Target, a MoaD/ThiS family protein from an unclassified Oceanispirochaeta (possibly one domain of it): MKALVEFVGYFALKTGKRSFTATLENREATVLDFLKQVEQAFVHSNLIVTEGVSLRSGVLIFHRKINGGTERIFDMNTILEEVNGHIIISTLMGGG

Starting binder, a nanobody of 112 residues: EVQLVESGGGLVQAGGSLRLSCVASGIPISGLWMAWYRQPPGNERDWVATIGVGITFYADSVKGRFTVSRDNAKNTLYLQMNSLEPEDTATYYCWDNKHKIWGQGTLVTVSS

Predicted starting complex, target first:
Amino acid sequence: MKALVEFVGYFALKTGKRSFTATLENREATVLDFLKQVEQAFVHSNLIVTEGVSLRSGVLIFHRKINGGTERIFDMNTILEEVNGHIIISTLMGGG
Amino acid sequence: EVQLVESGGGLVQAGGSLRLSCVASGIPISGLWMAWYRQPPGNERDWVATIGVGITFYADSVKGRFTVSRDNAKNTLYLQMNSLEPEDTATYYCWDNKHKIWGQGTLVTVSS
Repeated sequence: MKALVEFVGYFALKTGKRSFTATLENREATVLDFLKQVEQAFVHSNLIVTEGVSLRSGVLIFHRKINGGTERIFDMNTILEEVNGHIIISTLMGGG
Repeated sequence: EVQLVESGGGLVQAGGSLRLSCVASGIPISGLWMAWYRQPPGNERDWVATIGVGITFYADSVKGRFTVSRDNAKNTLYLQMNSLEPEDTATYYCWDNKHKIWGQGTLVTVSS
């Protein structure tokens, strides 16, 4: 399956990339599974996923719907293909 | 001694295709995060594509035209480049993220 990824804010600065595409062999991959691979490929730190178990505090994941509009993903066990594979990875704006 | 050696570069007309190879020695590439980068004349090295296990990533500029793959039995990483454009002219480098090793590069020149 194919996925489109957008990094917003901190992650765009950290990685030097704003968007890119992925091709995955596993059509049953969850959003969490995918985020682990994105982190290993581009971030090289535990800034998105805590020890491969859960989304790190302060990280926000959204998907872009086919007809436009953006919706936050709360359940990281959502199957990636079910959200059309268009993922936006962001952080909370820092309070300080 | 650990080495990455790229080959397959050359002169090609716009619209053409090339396949680059990166042969690794001294390390098995199975399971590694590896990438292709390119450096246009007089410019910085740009990311092109990355491969892991069961997943590949592509820069927007090459999406749909380039394909990264590997053959673990031959210890070789490939970059298939189709629909080449003059702006694809660059020296192409293979990268091993774990061992922080670059290849020597192979020059691709795309003429109009």

The site on the target spans a strand (S19 to L24), a helical face (F34 to F42) and the loop residues K17 and E25. The binder's CDR2 runs along the strand, with G54, T56 and Y58 forming backbone hydrogen bonds to target E25, T23 and T21, while its I55 and F57 reach between strand and helix. W33 of the binder's CDR1 rests on the helix, and framework residues W47, D60 and K63 meet the target around K17 to T21. Numbering is sequential along each chain and follows no antibody scheme.

Every structure and binding outcome here is computed, and none has been measured. Each trial is compared with the parent sequence, the best design up to that point.

## Trial 1: G54H/F57H

The CDR2 pair G54H/F57H is predicted to bind much worse. In the parent sequence, G54 pairs with the backbone of target E25, and F57 nestles among target F20, A22, F34, V38, A41 and F42. The variant cannot be placed reliably. A polar imidazole may suit this hydrophobic pocket poorly, and position 54 may need glycine's flexibility, but the effects cannot be separated.

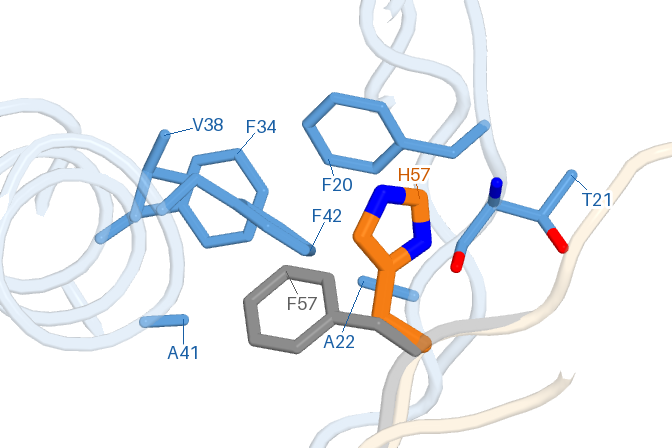
F57H is overlaid on the earlier pose near target F20, F34 and F42, with the old side chain gray, the new one orange and target residues blue. In every panel, a dashed line is a polar contact in that particular model; some don't hold up in repeat predictions, and the text doesn't count them.

## Trial 2: I55V

With I55V, predicted affinity falls sharply. Binder I55 lies against target L24, F34 and Q37, where strand meets helix. Valine is just one carbon smaller, yet no convincing complex emerges. Looser packing may contribute, though the contacts hardly account for so large an effect.

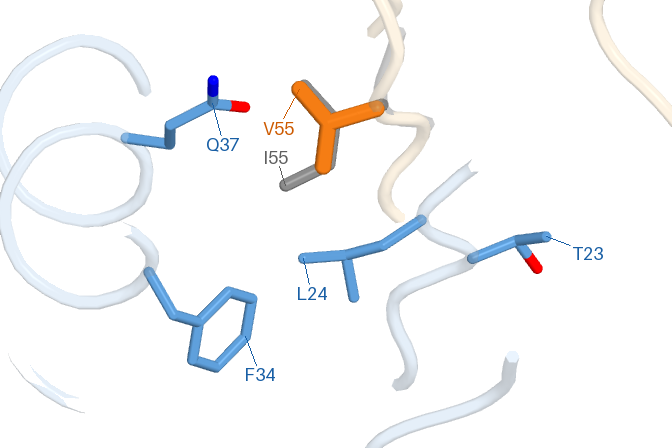
I55V is shown beside target L24, F34 and Q37.

## Trial 3: T56Y/F57Q

T56Y/F57Q is far less likely to bind, by the model. Binder T56 pairs with target T23 through its backbone, which tyrosine could in principle also do. Glutamine at 57 would bring an amide into nonpolar surroundings. That is a plausible cost, but with two replacements and no dependable pose, it remains an inference.

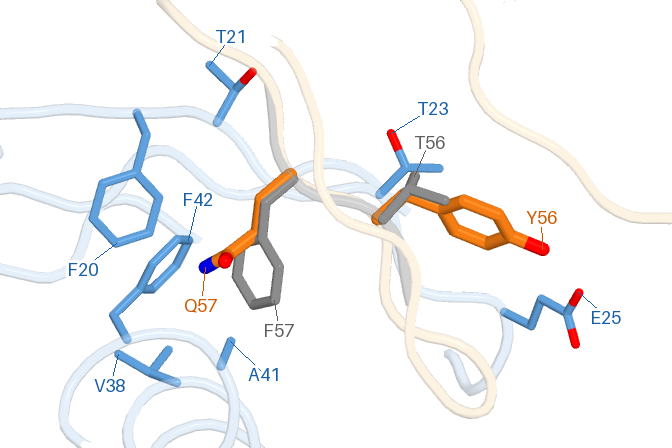
T56Y and F57Q are overlaid on the earlier pose near target F20, T23 and F42.

## Trial 4: F57I

F57I is expected to hurt greatly. The binding arrangement becomes uncertain even though the side chain stays hydrophobic. Shape therefore seems to matter: a short, branched isoleucine probably cannot reach across the pocket to target F20, F34 and F42 as the flat ring does.

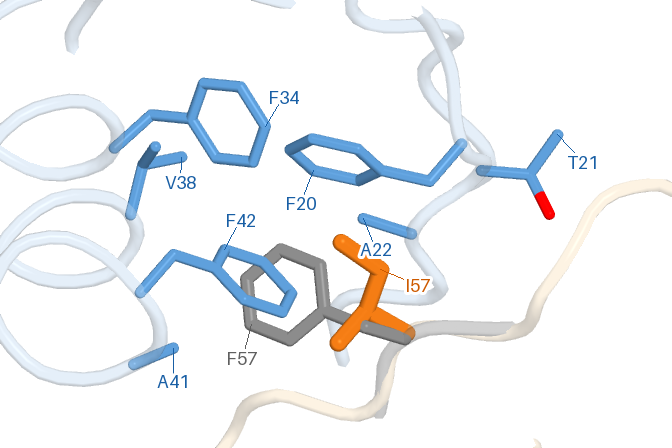
F57I is overlaid on the earlier pose among target F20, F34, V38 and F42.

## Trial 5: W33Y/F57N

Predicted affinity drops steeply with W33Y/F57N. Binder W33 covers Q37, Q40 and A41 on the target helix, and the variant has no well-defined position on the target. Tyrosine offers a smaller ring, while asparagine would leave the pocket at 57 underfilled and more polar. Either could contribute.

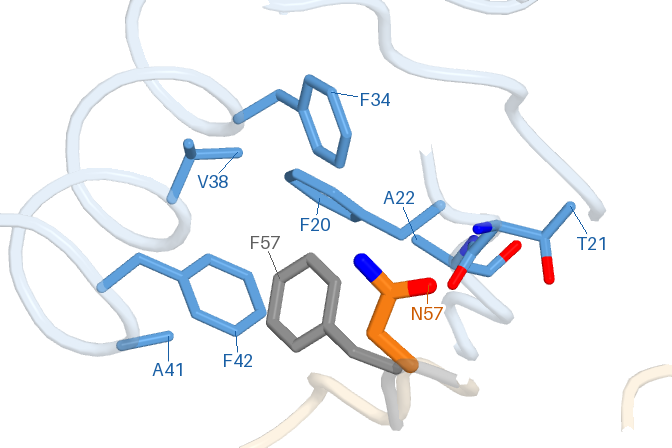
F57N is overlaid on the earlier pose near target F20, V38 and F42.

## Trial 6: W33V

The single CDR1 replacement W33V is predicted to bind much worse. The indole spreads over target A41 and the side chains of Q37 and Q40, and without it no reliable complex forms in the model. Valine is probably too short to cover this part of the helix.

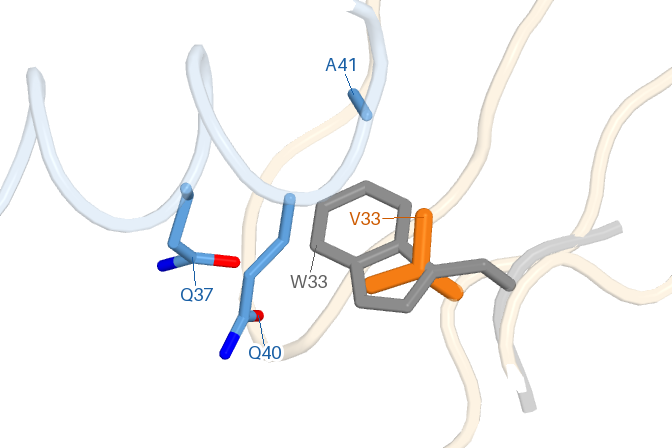
W33V is shown facing target Q37, Q40 and A41.

## Trial 7: Y58F

Y58F is predicted to bind better. This CDR2 residue makes the same backbone hydrogen bond to target T21 before and after, and chemically only a hydroxyl is removed. The hydroxyl appears dispensable, but the contacts at 58 do not explain the gain. Y58F joins the parent sequence.

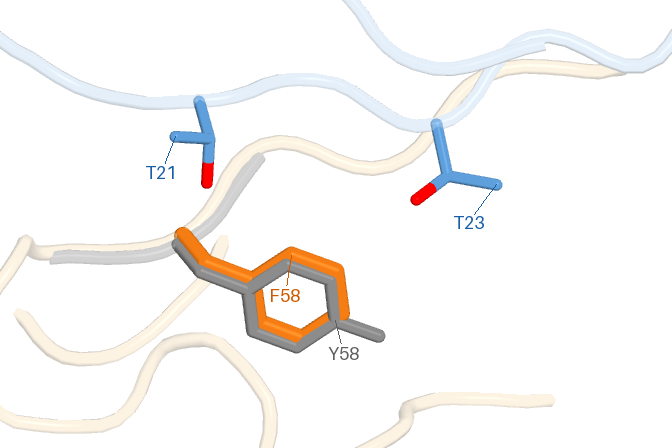
Y58F is shown alongside target T21 and T23.

## Trial 8: G54A/F57G

By the model, G54A/F57G is much less likely to bind. No trustworthy pose is found. Alanine restricts the backbone that pairs with target E25, and glycine at 57 would empty the hydrophobic pocket. Trial 4 suggests that losing the ring could suffice, so little is learned about position 54.

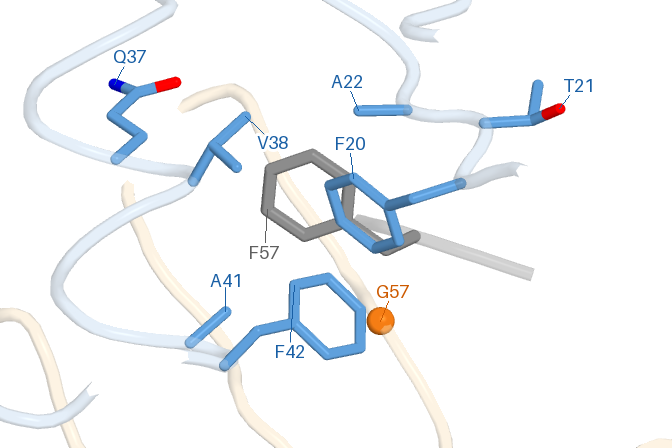
F57G is shown amid target F20, A22, V38 and F42.

## Trial 9: F57L/F58A

F57L/F58A is expected to hurt severely. Both adjacent CDR2 rings disappear, and the complex becomes uncertain. Leucine is nonpolar but lacks phenylalanine's broad face, and alanine favors an extended strand less than phenylalanine does, which might loosen the pairing with target T21. The parent sequence keeps both rings.

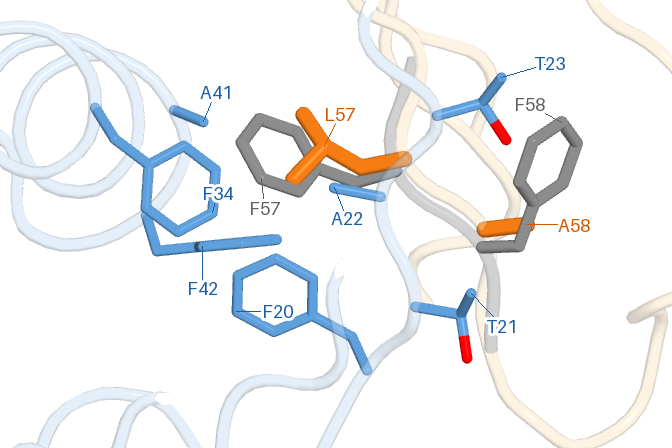
F57L and F58A are shown near target F20, T21 and F42.

## Trial 10: W33F/I55V

With W33F/I55V, predicted affinity rises. In the parent sequence, binder W33 now also hydrogen bonds to target Q40; F33 gives up that bond but still covers Q37, Q40 and A41. Binder V55 keeps target L24 and Q37 while losing isoleucine's contacts with A22 and F34.

These losses do not explain an improvement, and neither replacement can take the credit alone. I55V was strongly unfavorable in trial 2, so its effect seems to depend on F33, F58 or both. W33F and I55V are carried forward with Y58F.

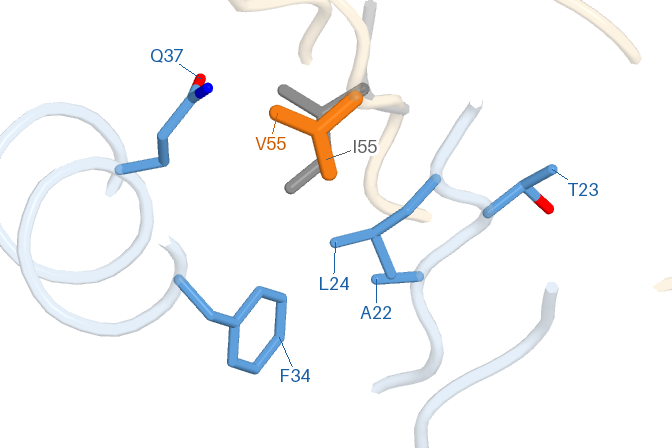
I55V is shown with target A22, L24, F34 and Q37.

## Trial 11: F33K/V55A

F33K/V55A is predicted to bind far worse. The binder can no longer be positioned with confidence. Lysine substitutes a flexible, charged chain for the ring over target A41, and alanine probably falls short of target L24 and Q37. Both changes would thin the nonpolar packing.

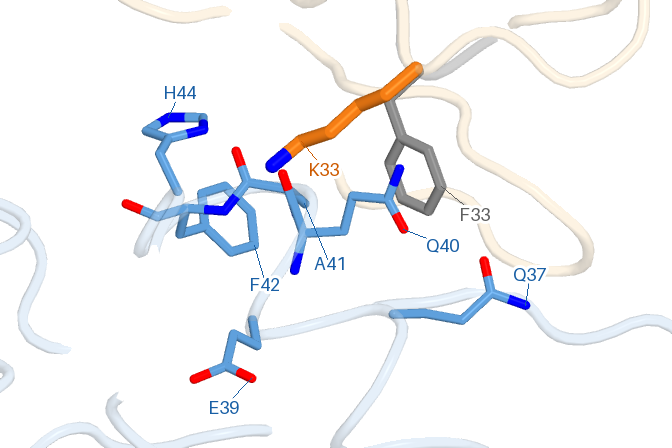
F33K is overlaid on the earlier pose near target Q37, Q40 and A41.

## Trial 12: F33Y/V55Y

Predicted affinity falls a long way with F33Y/V55Y. Binder F33 and V55 both touch target Q37 in the parent sequence, and the variant yields no credible arrangement. A tyrosine may crowd the space beside target L24, although the added hydroxyl at 33 could also be responsible.

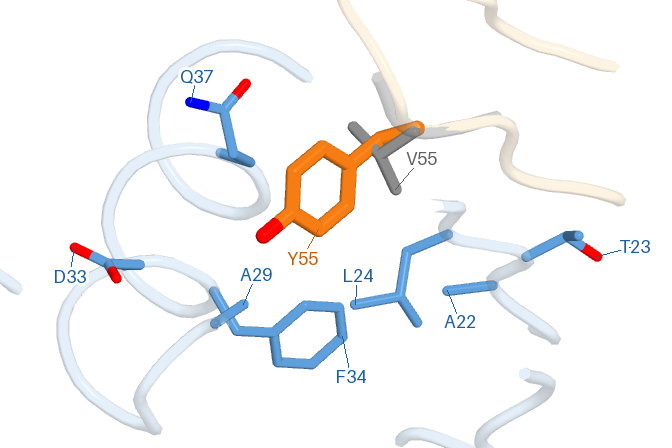
V55Y is shown near target L24, F34 and Q37.

## Trial 13: F33M/G52I

F33M/G52I makes binding much less likely, by the model. Binder G52, in CDR2, only grazes target Q37, and isoleucine adds branched bulk where there was no side chain. Methionine meanwhile removes the ring from the helix. With the pose unresolved, crowding at 52 is only one possible cause.

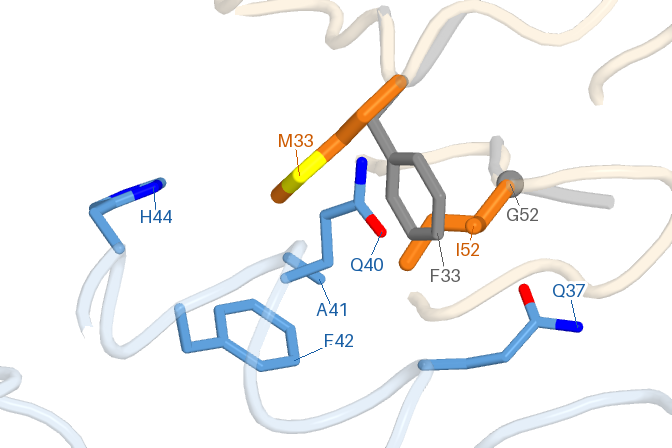
F33M and G52I are overlaid on the earlier pose near target Q37, Q40 and A41.

## Trial 14: F33Y/F58Y

Adding two hydroxyls through F33Y/F58Y is expected to hurt considerably. Binder Y33 hydrogen bonds to target Q37 and still lies on Q40 and A41, while Y58 retains the backbone bond to target T21. A new hydrogen bond need not repay the cost of stripping water from its partners. However, the variant also undoes trial 7, so the loss cannot be assigned to Y33 alone.

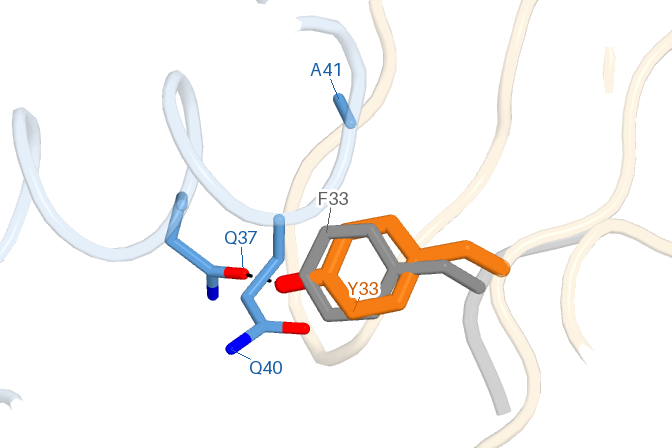
F33Y is shown against target Q37, Q40 and A41.

## Trial 15: G52Q

G52Q is predicted to bind much worse. Glycine's slight contact with target Q37 gives way to an indeterminate complex. Together with trial 13, this suggests that position 52 has little room for a side chain, or that CDR2 needs a backbone shape that glycine adopts easily.

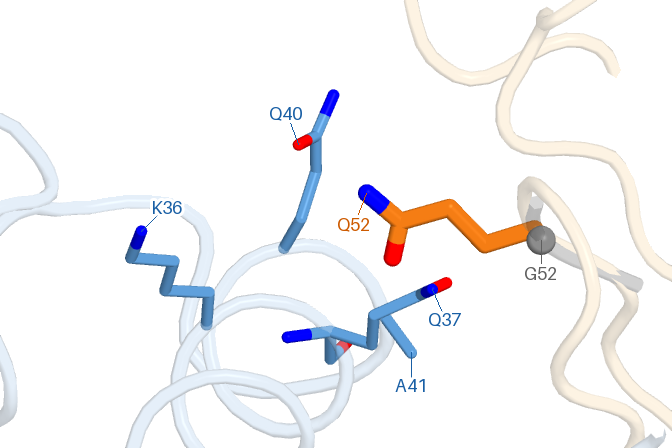
G52Q is overlaid on the earlier pose near target K36, Q37 and Q40.

## Trial 16: F33M

With F33M alone, predicted affinity falls. Methionine touches the same target residues, Q37, Q40 and A41, but its flexible chain probably covers them less well than a ring. The loss is milder than in trial 13, which points to G52I as an additional burden there.

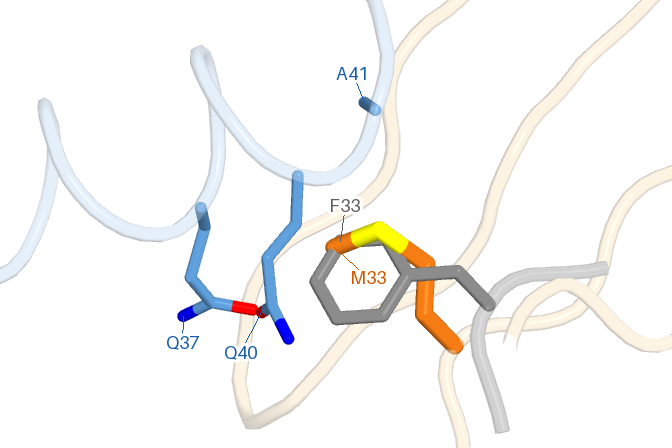
F33M is shown over target Q37, Q40 and A41.

## Trial 17: F57Y

The model rates F57Y far less likely to bind. Binder Y57 keeps target F20, A22, A41 and F42 but loses phenylalanine's contacts with F34, Q37 and V38. The hydroxyl seems to fit poorly in the nonpolar pocket, displacing the ring from part of the helix.

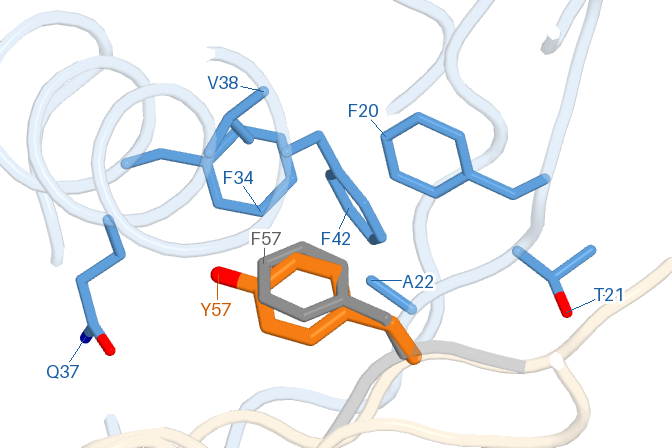
F57Y is shown among target F20, F34, V38 and F42.

## Trial 18: T56W/F57Y

T56W/F57Y is expected to hurt greatly. Neither the backbone bond from 56 to target T23 nor the packing at 57 can be confirmed, because the pose is unreliable. F57Y is already costly in the model, and a large indole next door does not rescue it.

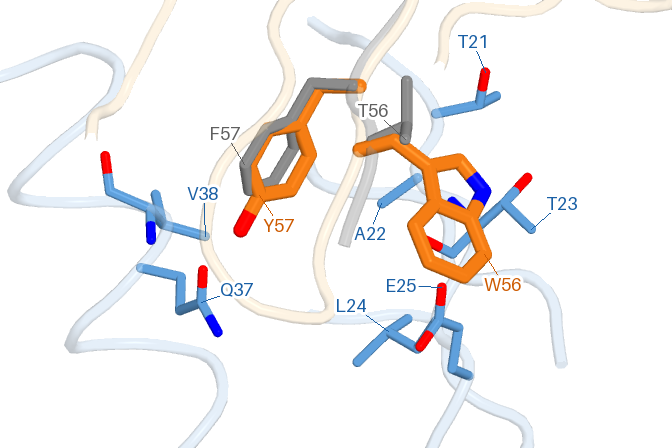
T56W and F57Y are overlaid on the earlier pose near target A22, T23 and V38.

## Trial 19: V53W

Predicted affinity declines sharply with V53W. This CDR2 residue keeps its backbone hydrogen bond to target Q37, and the indole adds packing against the same residue. The contacts do not explain the loss, though the bulky ring may strain the loop.

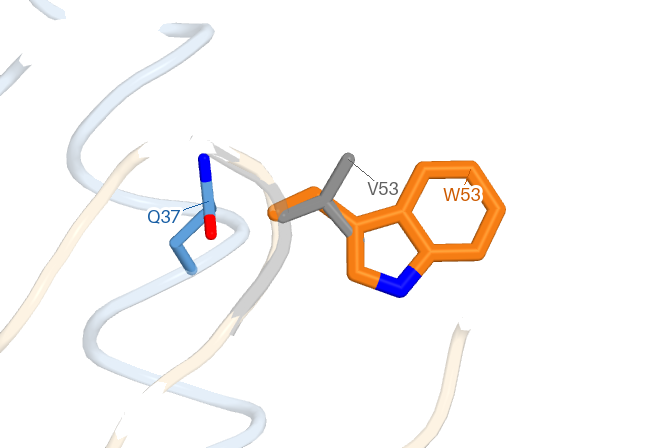
V53W is shown next to target Q37.

## The resulting design

The best design comes from trial 10 and carries W33F/I55V/Y58F. It has a confidently modelled interface and is predicted to bind far better than the starting nanobody.

Final sequence: EVQLVESGGGLVQAGGSLRLSCVASGIPISGLFMAWYRQPPGNERDWVATIGVGVTFFADSVKGRFTVSRDNAKNTLYLQMNSLEPEDTATYYCWDNKHKIWGQGTLVTVSS

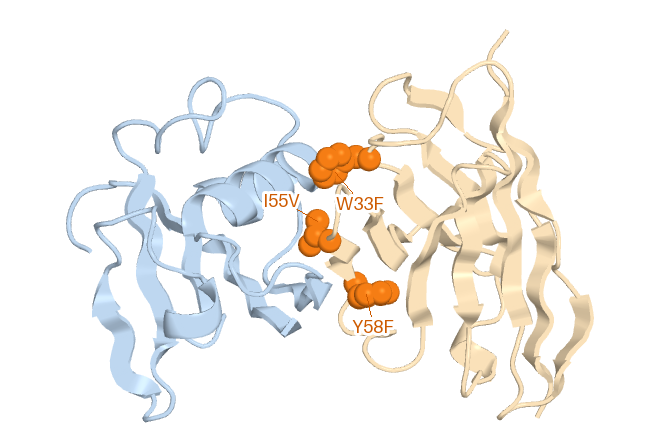
The final complex shows the target in pale blue, the binder in pale orange and the side chains that differ from the start as orange spheres.

## What this target favors

The predictions favor a CDR2 that pairs with the target strand, from binder G54, T56 and F58 to target E25, T23 and T21, and sets F57 into the hydrophobic pocket between strand and helix. Every variant that alters F57 is predicted to bind much worse, including isoleucine and tyrosine tried singly. Binder W47, D60 and K63 retain their contacts but were never varied, and 54 and 56 were changed only alongside 57.

On the target helix, the model prefers a broad nonpolar ring at binder position 33, with phenylalanine in the best design. Valine at 55 is favored in the company of F33 and F58, and phenylalanine is preferred to tyrosine at 58. The predictions argue against polar or undersized side chains at 57, nonaromatic ones at 33, and added bulk at G52 or V53. An extra hydrogen bond or contact does not in itself bring higher predicted affinity at this site.